# A minibinder against an Anaerolineae peptidase A2 domain protein

The target is a peptidase A2 domain-containing protein from an Anaerolineae bacterium, and the sequence used may be one domain of it.

Target sequence: MTRITLRVYRDPGQADVFLNIKRKDGGYDKRAAIVDTGAEVSLLPSFLMNVLDFRPSERGAFTIEQAGIAKQTFQAVETYITAFLEDEAGNRTNEFEILAWFADASDILLGFDGVLELAVLHLDMLNLSGYLEFL

Starting binder, 75 residues: MLTKEEREKARRQIRRAIEASKDNGVLNLWFKGLLELLDIVEETGDEDYMREFEAVLEGDFPKYLKEHGLEYILN

This is the structural model for those sequences.
């Protein structure tokens, strides 16, 4: 079992962890990723398409149409990336193959498919603490 | 290592590529990402990202332009 301690914030309420994503050059790009239990698929900024190692999913490219008054849409490319989680203490998971969208975004959102769904998530906003625990 | 003049030329080419690819969502997103990568390199001076940008500019960027009939942008 591996426990990864989350960084938990107030104002705004948020939890994040380090995601180490395999690069095309064989190294890893270490970035903060926001834990997003509202997302099935993880989200990556599109500039990372030029940096990271990935393979396209069978769906590939598509347009996401958001519900709402303005009917906003955005482009995404669905891929699989290879990554592992790390906390501030240096604890690390094994590598995962994570389903992720590259899109016009500024943050990395960590969703369920291939990563959060494999963990117990504990989040205590009263004490500003939390963890992901993997088998 | 690209000079400031070479980066400005690349920026203009990438902007033209973004404009020319509005009907191809995947390609358009990729070109927008490349411009963002250049912005990050110029703001931070990150040597690894600069190296990746230069590699793309010499490889995948002209390759994708040629594959989509946009190689005139390189002139």

The site centers on a target helix carrying S46, F47, M49, N50 and V51, with strand and loop residues around it. In the starting model, the binder's second helix lays L29, W30, E36, L37 and I40 along this patch, and its third helix adds Y49 and V56.

All structures and outcomes here are computed rather than measured, with each mutation judged by how a model rates the predicted interface. Each trial mutates the template, meaning the best design so far.

## Trial 1: E36Y

The calculation strongly disfavors E36Y. In the template, E36 on the binder's second helix rests against target F47. Tyrosine might seem a natural partner for that ring, but the variant has no reliable placement on the target. The position may lack room for a rigid aromatic group.

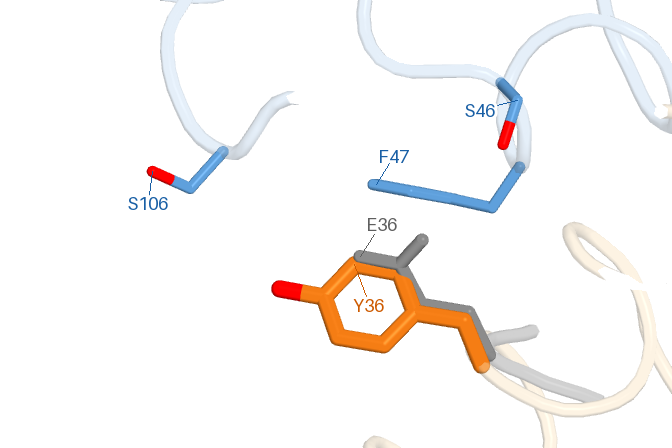
E36Y near target S46, F47 and S106, with the old side chain in gray, the new one in orange and target residues in blue. Here and below, any dashes link polar atoms that lie close in one sampled model; the discussion ignores those that don't recur across predictions.

## Trial 2: L34N

L34N is also strongly disfavored. Binder L34, on the second helix, only grazes target N50, yet with asparagine the model cannot settle on a binding mode. So light a contact hardly explains the loss. Leucine may support the binder's own helix and core, a job that suits a small polar residue poorly.

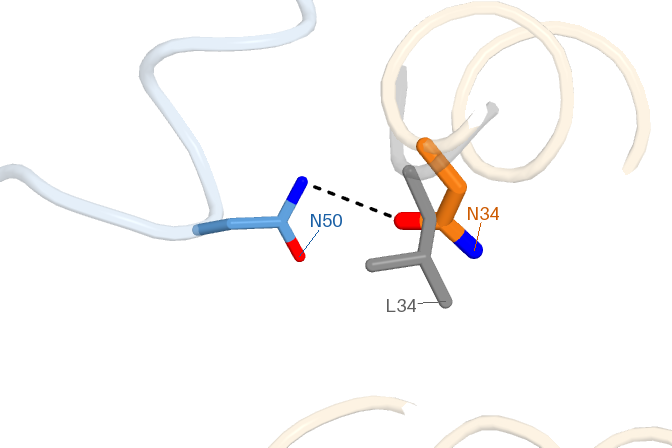
L34N beside target N50.

## Trial 3: L37M

With L37M, the design is heavily disfavored. L37 extends from the second helix onto target F47 and V51, and the variant loses any well-defined docking. Methionine is also hydrophobic, so leucine's branched, less flexible shape is probably what suits this patch.

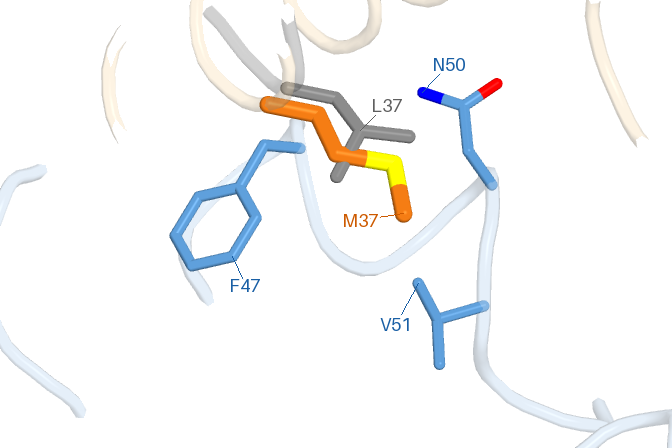
L37M with target F47, N50 and V51.

## Trial 4: G33Q

The calculation disfavors G33Q by a wide margin. Binder G33 lies where the second helix brushes target S46, F47 and N50, and with glutamine the complex becomes uncertain. Glycine's lack of a side chain likely lets the two helices approach closely, so sparse contacts need not mean spare room.

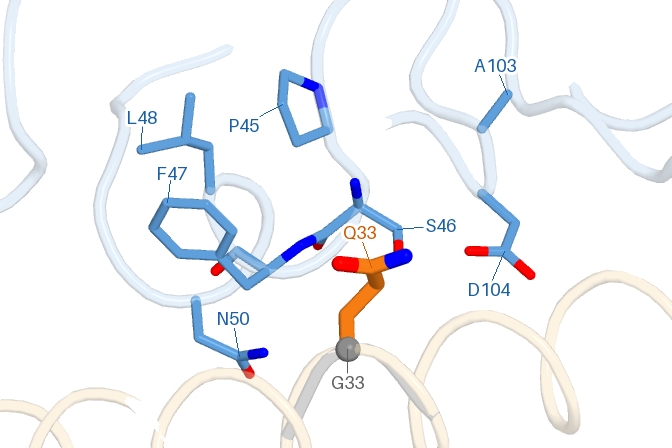
G33Q laid onto the template's pose, among target residues including S46, F47 and N50.

## Trial 5: I40H

I40H is disfavored. Farther along the second helix, I40 makes a nonpolar contact with target F47. Histidine substitutes a flat, polar ring, and no dependable pose results. An aliphatic side chain seems the better match for F47 here.

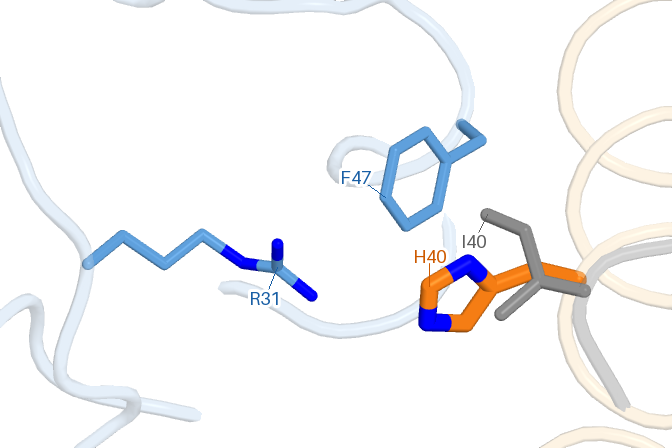
I40H near target R31 and F47.

## Trial 6: Y49F

Y49F, too, is disfavored by the calculation. From the binder's third helix, Y49 lies against target D29, F47 and V51 and hydrogen bonds to D29 and R31. Phenylalanine lacks only the hydroxyl, yet the binder's position becomes unclear. This suggests that the hydroxyl helps anchor the ring where the hydrophobic patch meets charged residues.

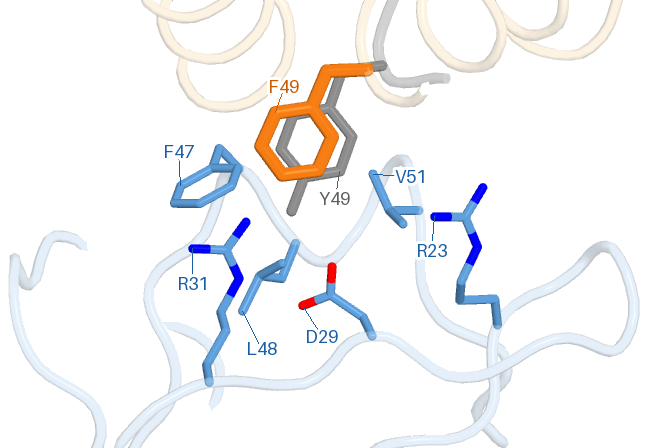
Y49F among target residues including D29, R31, F47 and V51.

## Trial 7: R16K

The calculation is indifferent to R16K. Position 16 is on the binder's first helix, where neither residue keeps a steady contact with the target. The swap preserves the positive charge away from the interface, and the template stays as it is.

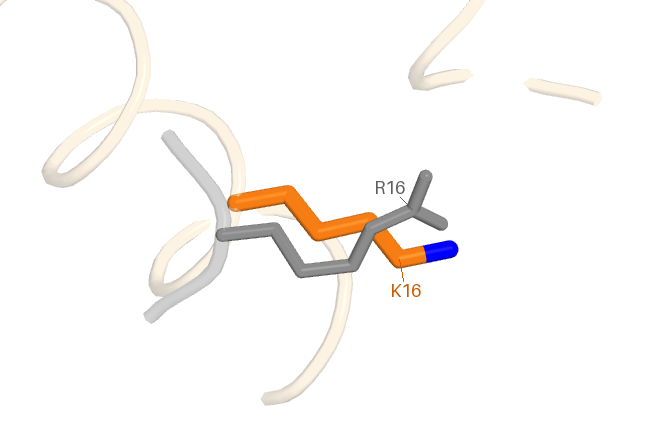
R16K, with no target residue close enough to be drawn.

## Trial 8: L29N

L29N is sharply disfavored. Near the start of the second helix, L29 nestles among target S46, A76, A103 and D104. With the shorter, polar asparagine, the model finds no convincing arrangement. The recess probably needs nonpolar bulk, which an amide cannot supply.

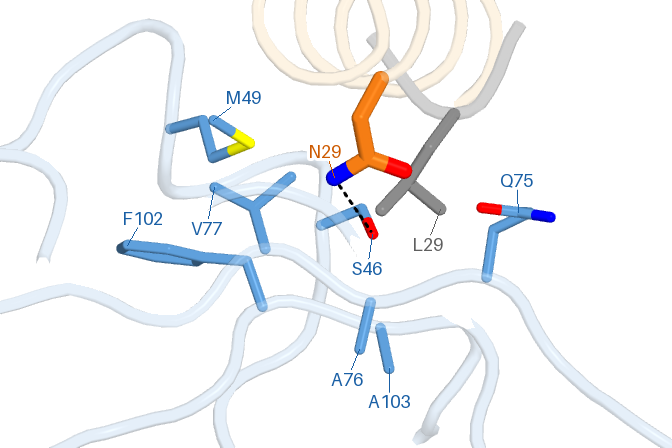
L29N among target residues including S46, M49, A76 and A103.

## Trial 9: G25H

G25H is neither favored nor disfavored. Binder G25, early in the second helix, is just within reach of target Q75. Histidine makes fuller contact with it, and binder L34 settles against target N50. This edge of the site evidently has room, but the added contacts bring no clear benefit, and the mutation is not kept.

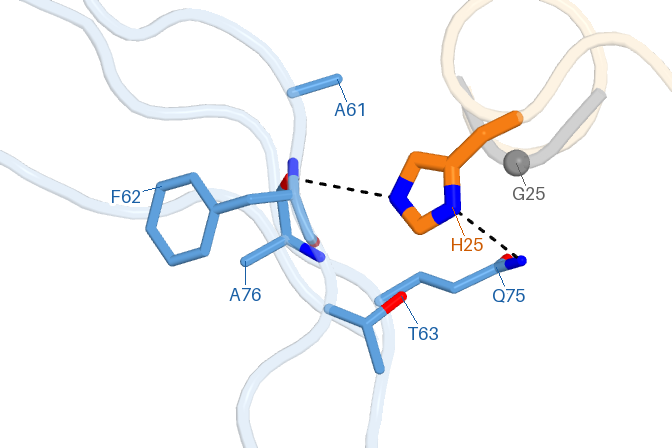
G25H near target Q75 and A76 and the stretch from A61 to T63.

## Trial 10: I40L

The calculation strongly favors I40L. Both isomers lie against target F47, and the contact changes appear at the other end of the second helix. Binder N28 gains a hydrogen bond to target Q75, binder L29 trades target A103 and D104 for M49 and V77, and binder V26 leaves target A61.

Leucine branches farther from the backbone than isoleucine and generally suits helices better. It may fit F47 in a way that lets the whole helix reseat. I40L joins the template.

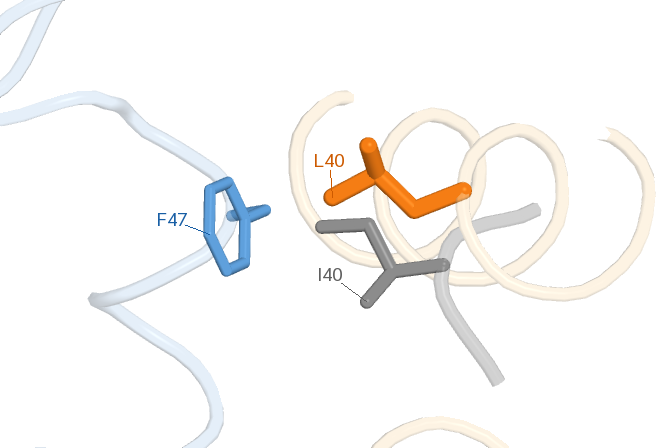
I40L against target F47.

## Trial 11: L40F

Against the new template, L40F is strongly disfavored. Leucine's contact with target F47 gives way to a complex the model cannot place with confidence. Phenylalanine is nonpolar, so polarity cannot be the common fault of the two rings tried here. Both may be the wrong shape for the space.

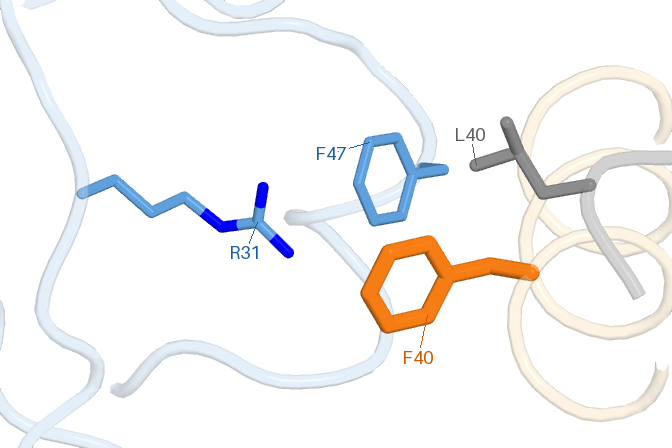
L40F near target R31 and F47.

## Trial 12: G33P

G33P is heavily disfavored by the calculation. Binder G33 still skims target S46, F47 and N50, while the proline variant has no trustworthy pose. Like glutamine, proline adds bulk at a close approach. It also cannot donate a backbone hydrogen bond, so it probably distorts the second helix.

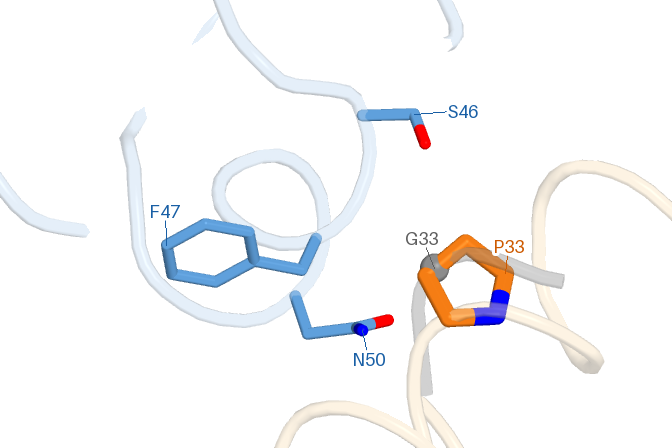
G33P facing target S46, F47 and N50.

## Trial 13: L40M

For L40M, the calculation is strongly unfavorable. Methionine still reaches target F47, although binder E36 loses its hydrogen bond to the F47 backbone. That small difference does not readily explain so large a drop. As at position 37, a flexible, unbranched chain may hold the ring less snugly than leucine.

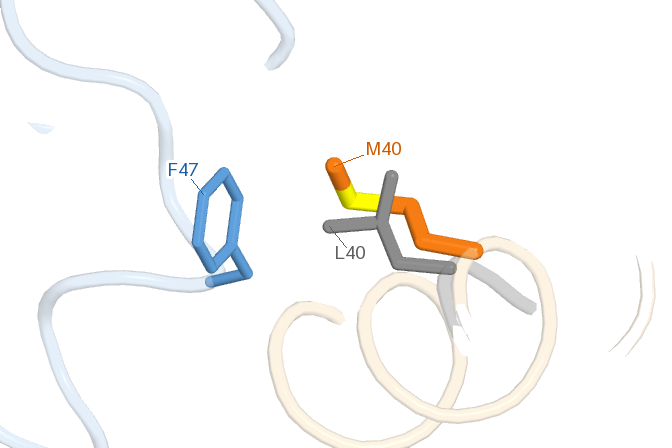
L40M against target F47.

## Trial 14: L29M

L29M is favored. By now, binder L29 touches target S46, M49, Q75, A76, V77 and F102. Methionine keeps all but F102 and picks up A103. Its longer, pliable chain may follow this broad recess better while retaining the nonpolar character that asparagine lacked.

The hydrogen bond from binder E36 to the target F47 backbone disappears here too, so it appears dispensable. L29M is carried forward alongside I40L.

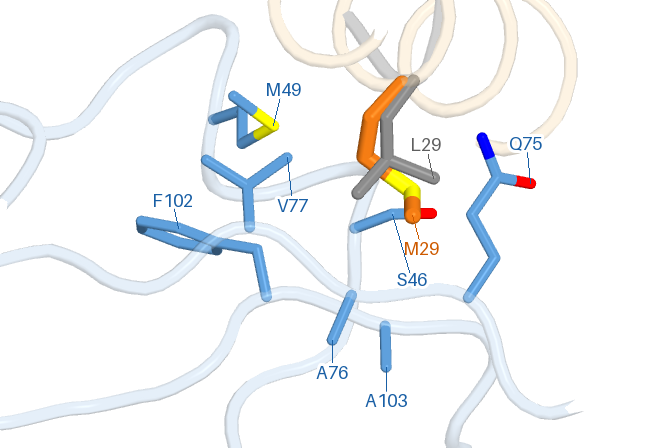
L29M among target S46, M49, Q75, A76, V77, F102 and A103.

## Trial 15: E52M

E52M leaves the calculated outcome essentially unchanged. On the binder's third helix, E52 forms a salt bridge with target R23 and leans on V51. Methionine keeps only the V51 contact. Either this salt bridge contributes little or the nonpolar contact makes up for it. The template retains glutamate.

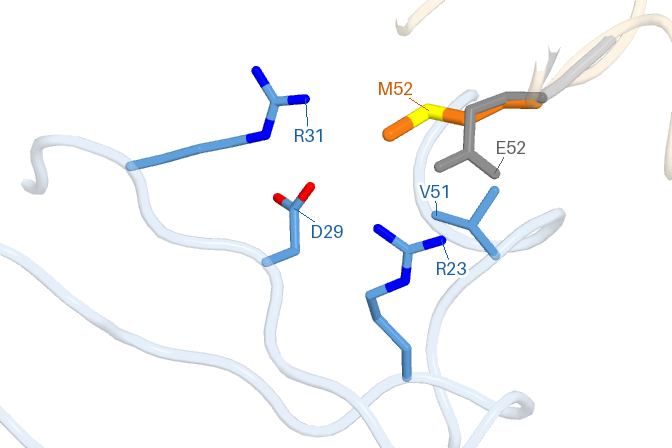
E52M near target R23, D29, R31 and V51.

## Trial 16: L34N

On the updated template, L34N is again strongly disfavored. Binder L34 now rests on target N50 and hydrogen bonds to it through the backbone. Asparagine also bonds to N50, but the leucine packing is gone. Binder W30 gains one hydrogen bond to N50 while losing its backbone bond to that residue and its bond to the target M49 backbone. Binder Y49 loses its bond to target R31.

The new polar contacts apparently cannot offset the wider disturbance. Both L34N trials fit a structural role for leucine.

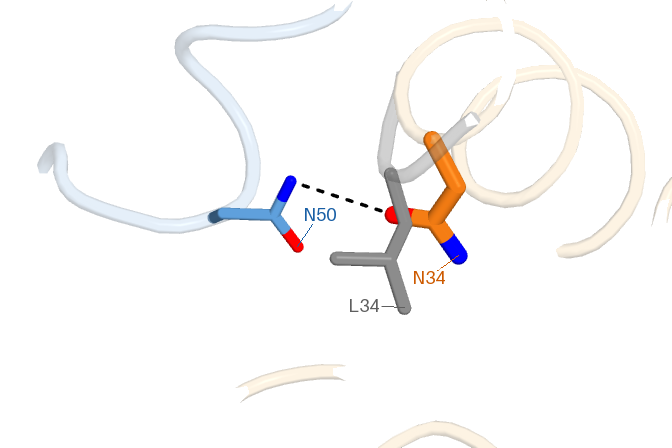
L34N beside target N50 on the updated template.

## Trial 17: D60W

The calculation weighs heavily against D60W. D60, on the binder's third helix, forms a salt bridge with K24 in a target loop. Tryptophan touches the lysine but cannot pair with its charge. Binder Y64 and Y49 also lose their hydrogen bonds to target K24 and R31 respectively, and binder M29 slips off target A103. Lost charge and added bulk may both contribute.

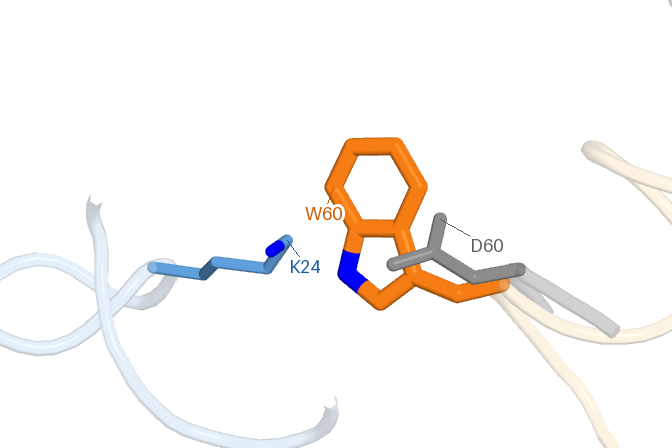
D60W beside target K24.

## Trial 18: E52D

E52D is favored by the calculation. Aspartate preserves the salt bridge to target R23 and the contact with V51, while binder Y49 gains packing against target R31. Since methionine did about as well as glutamate, charge alone is an unlikely explanation. The shorter side chain may hold the ion pair more firmly or let the third helix sit closer. The mutation is kept.

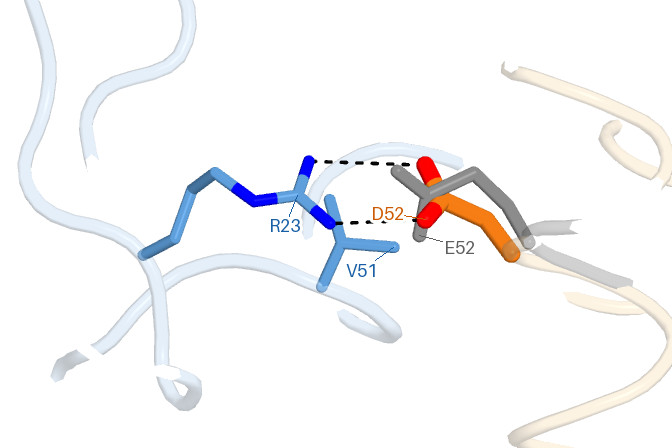
E52D with target R23 and V51.

## The resulting design

The best design combines L29M, I40L and E52D. The calculation strongly favors it over the start, and its predicted interface is confident.

Final sequence: MLTKEEREKARRQIRRAIEASKDNGVLNMWFKGLLELLDLVEETGDEDYMRDFEAVLEGDFPKYLKEHGLEYILN

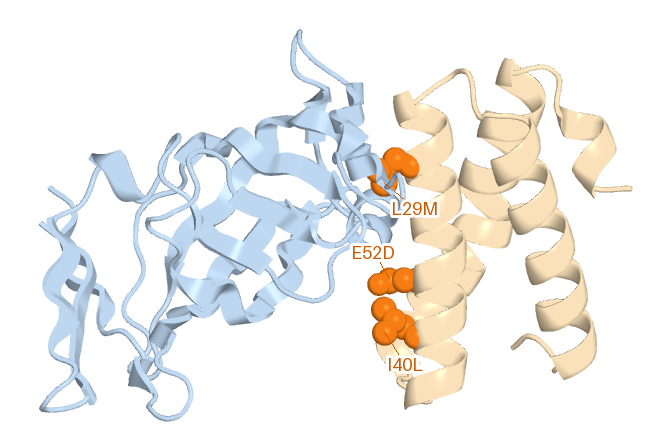
The whole final complex, with the target in pale blue, the binder in pale orange and the side chains that differ from the start as orange spheres.

## What the target wants from a binder

The predictions favor a binder helix lying close along the target helix, with leucines at binder positions 37 and 40 against target F47. Glycine is preferred at the close approach at 33, and leucine at 34 beside target N50. Binder W30, never mutated, also engages target M49 and N50. Position 29 needs a nonpolar side chain for the recess around target M49, A76 and V77, with methionine the best of those tried.

Around this core, the predictions favor polar partners for the target's basic residues: binder Y49 with its hydroxyl for R31, aspartate at 52 for R23, and aspartate at 60 for K24. Glutamate is also retained at 36, where it hydrogen bonds to target S46.

The changes to avoid are aromatic rings at binder positions 36, 40 and 60, methionine at 37 or 40, asparagine at 29 or 34, phenylalanine at 49, and added bulk or proline at 33. Positions 16 and 25 tolerate the substitutions tried, with no predicted gain.